Nanobody variants against a Eubacteriales macro domain protein

The starting design was a nanobody (VHH) lying across a helical patch and neighbouring loops of a macro domain-containing protein from Eubacteriales. All structures and effects on binding here are computed, so they are plausible estimates rather than measurements.

Target: MIINSCELEAIYGDIFDLDVECIVNPANNSLLGGGGLDGLIHQNDGEELLDDTVKLGGIYTSGAKITKAHKLKNDYIIHVVGPMDSNKKKNKLLEKTYLNLLSLADEYEIKSIAIPAISCGAFAMDIKDACKIAISAIKSYLQNHNSNIKKIYISLNNYKFFEEYKKLLDE

Starting nanobody: QLQLVESGGGLVQAGGSLRLSCTASGSALLVGWFRQGPGKEREFVAYIRASSDKTYYADSVKGRFTISRDNAKNTLYLQMNSLKSEDTAVYYCAAVRRVGGQYTAVWGKGTRVTVSS

Predicted complex (target, then binder):
Amino acid sequence: MIINSCELEAIYGDIFDLDVECIVNPANNSLLGGGGLDGLIHQNDGEELLDDTVKLGGIYTSGAKITKAHKLKNDYIIHVVGPMDSNKKKNKLLEKTYLNLLSLADEYEIKSIAIPAISCGAFAMDIKDACKIAISAIKSYLQNHNSNIKKIYISLNNYKFFEEYKKLLDE
Amino acid sequence: QLQLVESGGGLVQAGGSLRLSCTASGSALLVGWFRQGPGKEREFVAYIRASSDKTYYADSVKGRFTISRDNAKNTLYLQMNSLKSEDTAVYYCAAVRRVGGQYTAVWGKGTRVTVSS
């Protein structure tokens, strides 16, 4: 799918293999590390990442903050905190999470970015609901802003999640 | 169950000093201090790296505050000198636990510091 010269594509595979300037880290509010992809990002980028993220002082839900990558091949890591499924404002907060991370990417003139399925791991949002919100938010951002972003990968390591995103992108 | 207990807060005149302590009740690596002023978000104060004791400070406290760790006592310290009214906050210590190869943050309940001018 192409929106205002930006290609939006779902990929089934390892986010660390994608040749992009920025990867998105699904963090928790402390920014001190966690499980899942957050843990792997800290493991793969090395100890200097924690030095950087601790200085950010945490982040509110729907927030986004950026650090440079160290051992990863990428230039930047954008840390985001999506809502938990139990949050009654989860849909609006998830939308705001995508809008905030894309705005931050443009602020740093990022041309290519890989985004995981935010809030669909331990935070337990339903993938069908979450992917509709994600795609709608990304489309809305690209349509309403003069973005420098040319490539967005939605990187899925779960094939069922990939199929949900692929359906919506191919319609 | 890991618990972090901060102490050493209190009322102090501007220009004064306080020393905060944080003791962990279980196996955890004490790493940093954060603070939250009235009506504000929690902000970074000081961090000490687990593997090397390398230290980092927020610009607002650099040169005035010193973080240190005593691993034998499982205690983290924050020496606060030349205190200013803007240092008024609840101070929280932070620890990380490694469970199954993943780091998990744990916070204390905080100790209140009030700096009067």

Numbering is sequential along each chain, not by an antibody scheme. The binder's Tyr47 and Tyr56 hydrogen-bonded to target Asp51, with which Arg49 formed a salt bridge. Binder Phe44 rested on target Val54 and Lys55, while Ala105 and Trp107 covered target Leu32. Binder Gln102 and Tyr103 met the target's glycine-rich loop.

1. Asp53Gly/Val96Ile/Gln102Phe. Asp53 had no stable contact, Val96 grazed target Leu32, and Gln102 lay against target Gly34 and Gly35. The modelled interface deteriorated, leaving the starting design as the incumbent. The variant could not be placed reliably, so no contacts explained the loss.

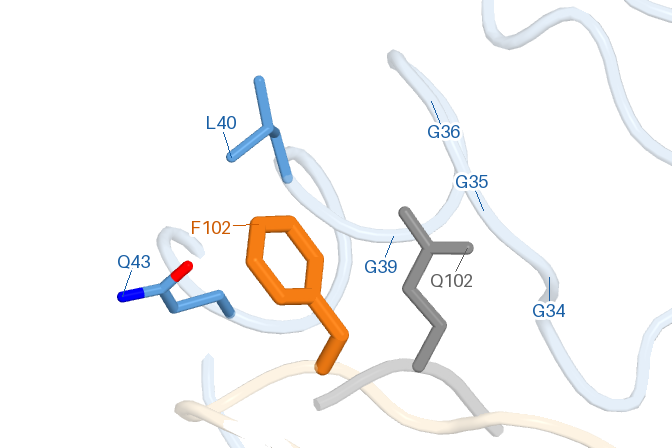
Gln102Phe near target Gly34 to Gly36, Gly39, Leu40 and Gln43, with the old side chain gray, the new one orange and target residues blue. Here and below, any dashes link polar atoms that lie close in one sampled model; the discussion ignores those that don't recur across predictions.

2. Gln102Arg/Ala105Met. Gln102 sat on the target's glycine-rich loop and Ala105 on target Leu32. The modelled interface held about level, and the incumbent stayed. In a shifted pose, Arg102 reached target Asn28 and Met105 remained on Leu32. Tyr103 traded its backbone hydrogen bond with target Gly34 for one with Ser30, and other contacts came and went, probably cancelling out.

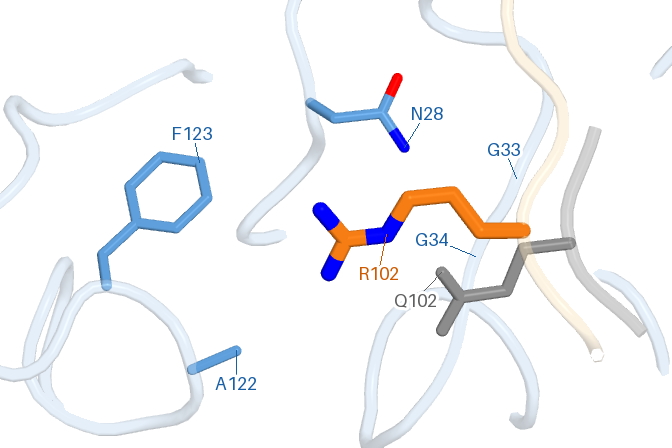
Gln102Arg near target Asn28, Gly33 and Gly34, with the old binder laid onto the new pose.

3. Leu29Phe/Val96Ile. Leu29 had no lasting contact, and Val96 only brushed target Leu32. This pair improved the modelled interface and was carried forward. Ile96 nestled against target Leu32 and Leu50, while Phe29 found no steady partner. The extra methyl group plausibly filled a hydrophobic gap, though neither change was tested alone.

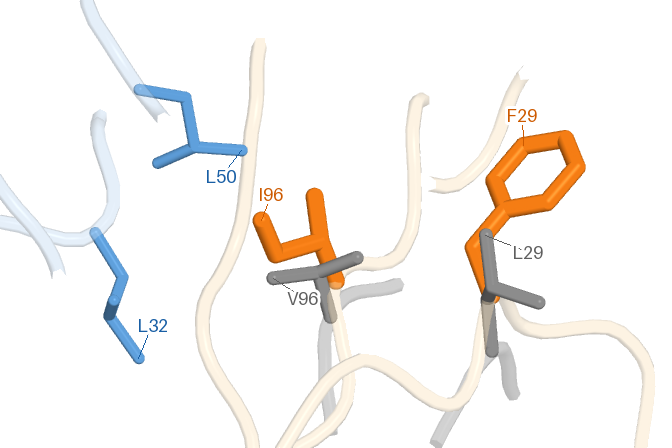
Val96Ile and Leu29Phe with target Leu32 and Leu50.

4. Lys54Arg/Gln102Phe. Lys54 had no regular partner; Gln102 now touched target Gly35 and hydrogen-bonded to the Gly36 backbone. The modelled interface deteriorated, and both changes were dropped. Phe102 lay against target Gly35 and Ala122, and Ile96 lost target Leu50. In this placement, the ring apparently did not repay the lost bond and packing.

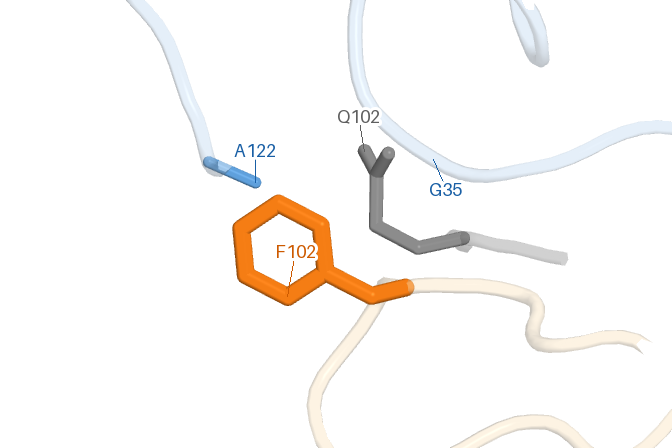
Gln102Phe with target Gly35 and Ala122, the old binder superposed on the new pose.

5. Ser51Leu/Ile96Val/Arg98Leu. Ser51 hydrogen-bonded to target Glu47, Ile96 contacted target Leu32 and Leu50, and Arg98 skimmed target Gln43. The modelled interface deteriorated sharply, and the incumbent stood. No dependable pose emerged. Trimming the hydrophobic contact while removing polar groups near an acidic helix may have been jointly responsible.

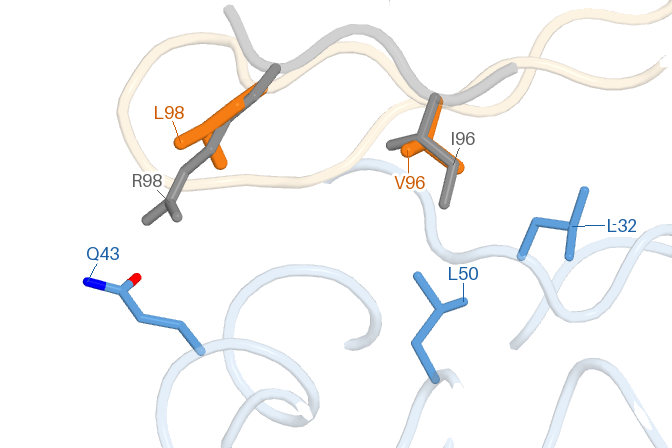
Ile96Val and Arg98Leu with target Leu32, Gln43 and Leu50.

6. Tyr47Lys/Gln102Asn. Tyr47 hydrogen-bonded to target Asp51 and leaned on Val54; Gln102 bonded to the target's Gly36 backbone. A large deterioration of the modelled interface ruled the variant out, and its placement was uncertain. Although lysine complements aspartate in charge, it probably could not replace the ring's packing, and the shorter asparagine may have added to the loss.

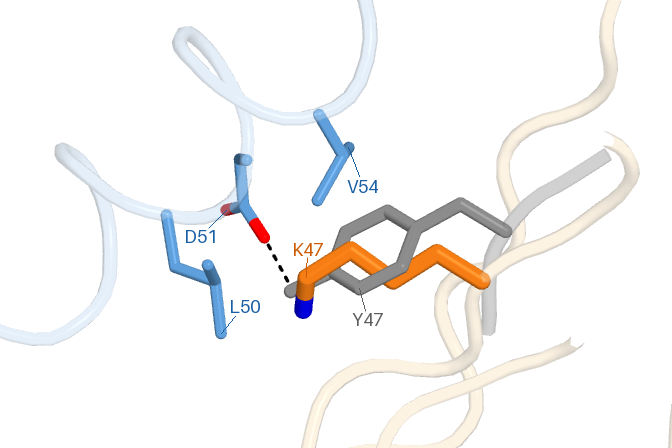
Tyr47Lys beside target Leu50, Asp51 and Val54.

7. Leu30Ala/Ser51Glu/Gln102Phe. Leu30 had no stable contact, Ser51 bonded to target Glu47, and Gln102 engaged target Gly35 and Gly36. The modelled interface improved greatly, making this the incumbent. Phe102 spread over target Gly35, Gly39, Leu40 and Gln43, where glycines let a flat ring approach the backbone. Ala30 and Glu51 made no steady contacts, but Phe29 gained target Glu47 and Leu50, and Arg98 formed a salt bridge with that glutamate. Since Gln102Phe also appeared in variants 1 and 4, its value seemed to depend on context. Perhaps replacing Ser51 freed target Glu47 for new partners.

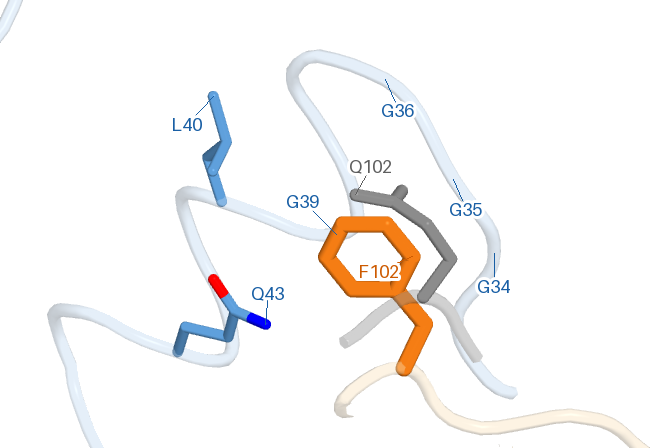
Gln102Phe with target Gly34 to Gly36, Gly39, Leu40 and Gln43.

8. Tyr47Val/Ile96Asp. Tyr47 held target Asp51 and Val54, and Ile96 sat against target Leu32 and Leu50. The modelled interface deteriorated severely, and neither change was kept. There was no trustworthy pose, but likely causes were the missing hydroxyl and ring at position 47 and a charge placed against leucines.

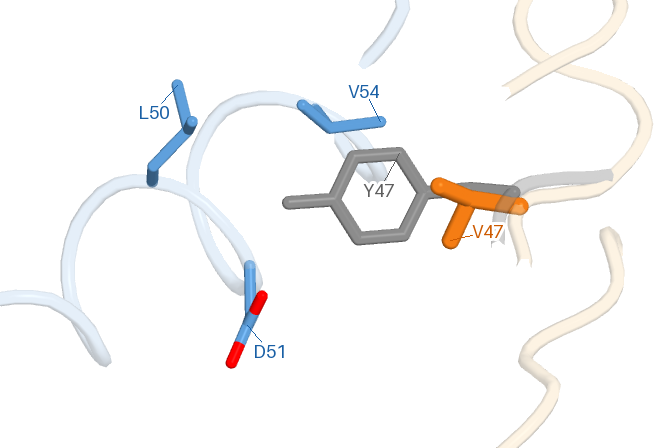
Tyr47Val with target Leu50, Asp51 and Val54, the variant laid onto the incumbent's pose.

9. Gly101Leu/Phe102His. The Gly101 backbone hydrogen-bonded to target Gln43, while Phe102 covered target Gly35, Gly39, Leu40 and Gln43. The incumbent remained, as the modelled interface deteriorated markedly. Leu101 made only glancing contacts, and His102 lay on target Gly34 and Gly35. Losing glycine's flexibility, together with a smaller, more polar ring, may have drawn the binder loop off the helix.

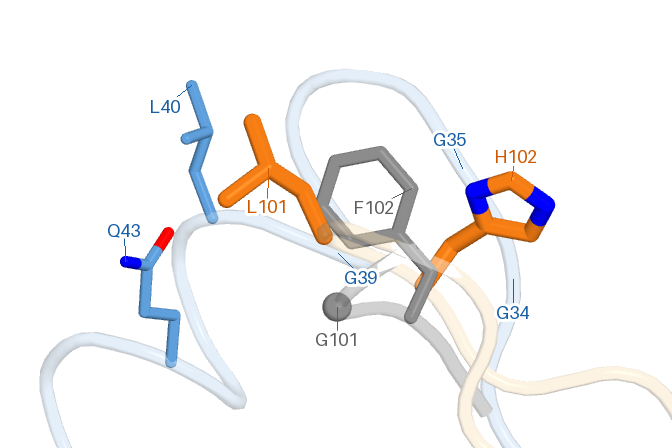
Phe102His and Gly101Leu with target Gly34, Gly35, Gly39, Leu40 and Gln43.

10. Val31Met/Ala50Val/Val99Ile. None of the old residues touched the target consistently. The modelled interface improved, and all three changes were carried forward. The larger side chains made no steady target contacts either, leaving the gain unexplained.

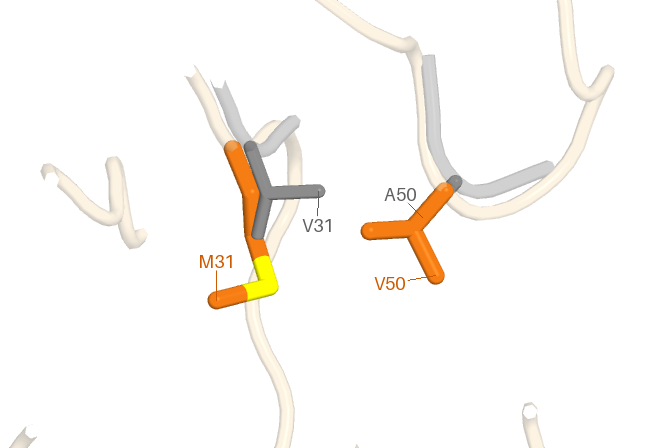
Val31Met and Ala50Val, with no target residue close enough to draw.

11. Phe29Tyr/Gly100Tyr. Phe29 rested on target Glu47 and Leu50, and Gly100 grazed target Gln43. With the modelled interface essentially unchanged, the incumbent was retained. Tyr29 kept only Leu50, Tyr100 still just brushed Gln43, and Phe102 lost target Leu40. The added bulk seemed tolerated but unproductive.

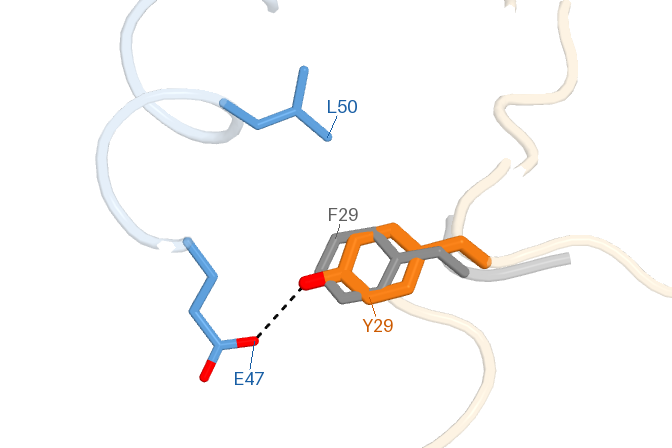
Phe29Tyr beside target Glu47 and Leu50.

12. Phe29His/Ile96Trp/Gly101Asn. Phe29 contacted target Glu47 and Leu50, Ile96 met target Leu32 and Leu50, and Gly101 bonded to target Gln43. A steep deterioration of the modelled interface followed, and the variant was discarded. Trp96 kept both leucines, reached target Val54 and hydrogen-bonded to the Leu32 backbone. However, His29 and Asn101 had no stable partners, Arg98 lost its salt bridge, and Phe102 left target Gly39 and Leu40. These losses probably outweighed the tryptophan's local gains.

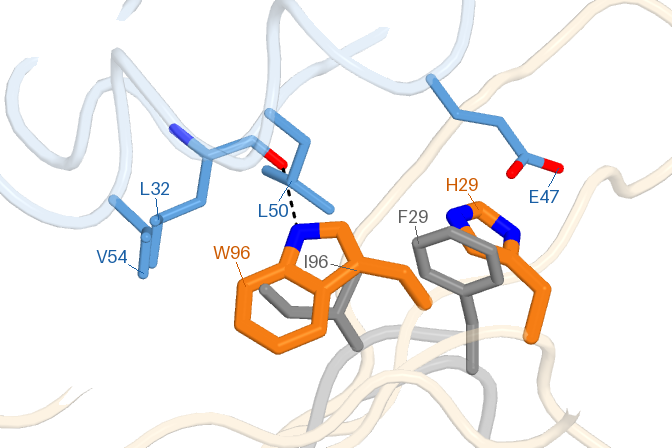
Ile96Trp and Phe29His with target Leu32, Glu47, Leu50 and Val54.

13. Lys54Arg/Arg97Tyr. Neither old residue had a persistent target contact. The modelled interface improved, and the variant became the incumbent. Arg54 and Tyr97 also lacked steady partners, so contacts offered no explanation. Lys54Arg had appeared in variant 4, but neither change was ever isolated.

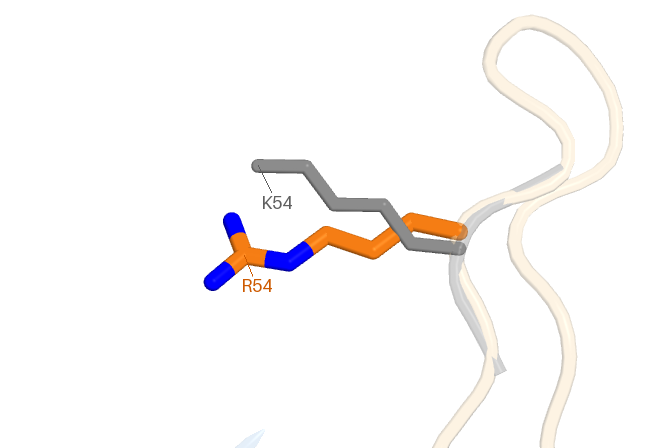
Lys54Arg, with no target residue within drawing distance.

14. Gly101Met/Phe102Tyr/Tyr103Phe. Gly101 bonded to target Gln43, Phe102 spanned target Gly35, Gly39, Leu40 and Gln43, and Tyr103 by now lay on target His42 and Leu50. Here the modelled interface deteriorated, so the incumbent stayed. Met101 touched Gln43 without the hydrogen bond, and Tyr102 retained only the glycines. Phe103 kept its packing and added a backbone bond with target Gly34, apparently too little to compensate.

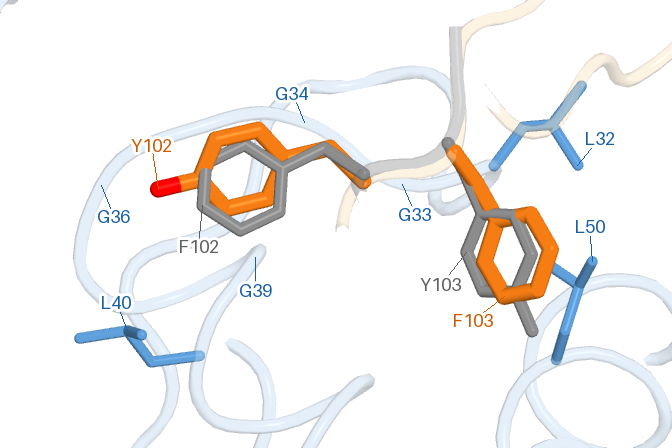
Tyr103Phe and Phe102Tyr near target Leu32, Gly34, Gly39, Leu40 and Leu50.

15. Tyr47Leu/Arg49Glu/Arg98Tyr. Tyr47 bonded to target Asp51, Arg49 formed salt bridges with target Glu47 and Asp51, and Arg98 also paired with Glu47. The modelled interface deteriorated drastically, and the changes were rejected. No reliable pose was found. Removing both arginines and facing an acidic helix with glutamate probably turned attraction into repulsion, compounded by the loss of tyrosine.

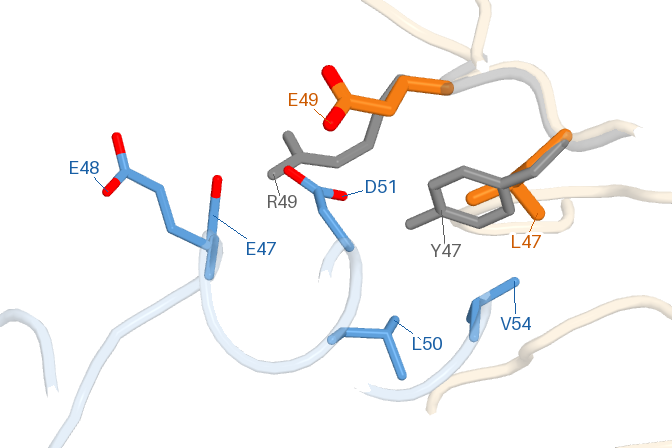
Tyr47Leu and Arg49Glu near target Glu47, Glu48, Asp51 and Val54, the variant superposed on the incumbent's pose.

16. Phe102Trp/Tyr103Val/Ala105Pro. Phe102 covered target Gly35, Gly39, Leu40 and Gln43, Tyr103 met target His42 and Leu50, and Ala105 touched target Leu32. The modelled interface deteriorated heavily, leaving the incumbent in place. Most packing survived and some was added, but Trp102 missed Gln43 and Arg49 lost its hydrogen bond to the target's Glu47 backbone. The contacts hardly explained so large a decline; valine and proline may have strained the binder loop.

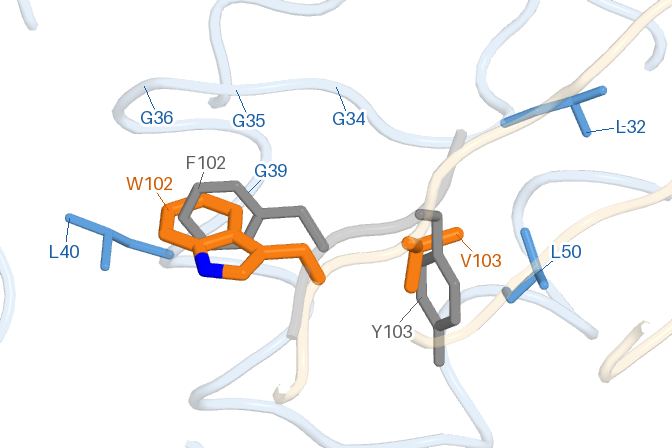
Phe102Trp and Tyr103Val near target Leu32, Gly35, Gly39, Leu40 and Leu50.

The best design overall was variant 13, which accumulated Leu29Phe/Leu30Ala/Val31Met/Ala50Val/Ser51Glu/Lys54Arg/Val96Ile/Arg97Tyr/Val99Ile/Gln102Phe. Its interface was confidently modelled and greatly improved over the start.

Final nanobody: QLQLVESGGGLVQAGGSLRLSCTASGSAFAMGWFRQGPGKEREFVAYIRVESDRTYYADSVKGRFTISRDNAKNTLYLQMNSLKSEDTAVYYCAAIYRIGGFYTAVWGKGTRVTVSS

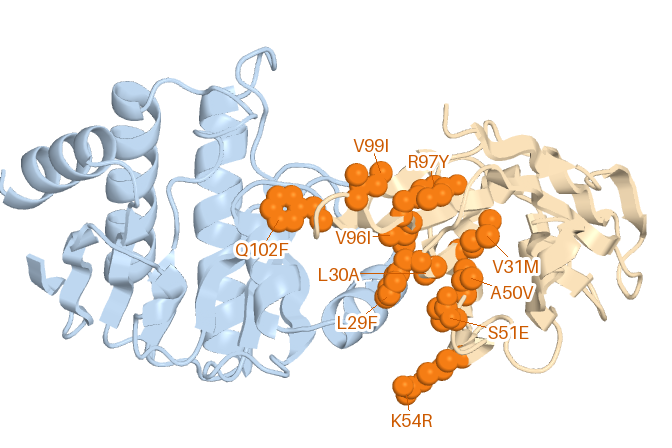
The final complex, with the target pale blue, the binder pale orange and side chains that differ from the start as orange spheres.

For this target, the predictions favor positive charge and hydrogen-bond donors facing its Glu47 and Asp51, supplied by binder Arg49, Arg98, Tyr47 and Tyr56. They favor hydrophobic cover over target Leu32, Leu50 and Val54, from a medium-sized Ile96, a small Ala105 and the rings of Phe29, Phe34, Phe44, Tyr103 and Trp107. Near target Gly39, Leu40 and Gln43, they favor binder Gly101 followed by Phe102, although that phenylalanine was part of a gain only alongside Ala30 and Glu51. Judging from combined changes, they disfavor replacing Tyr47 or Gly101, putting acids at binder positions 49 or 96, and adding bulk at the expense of established contacts.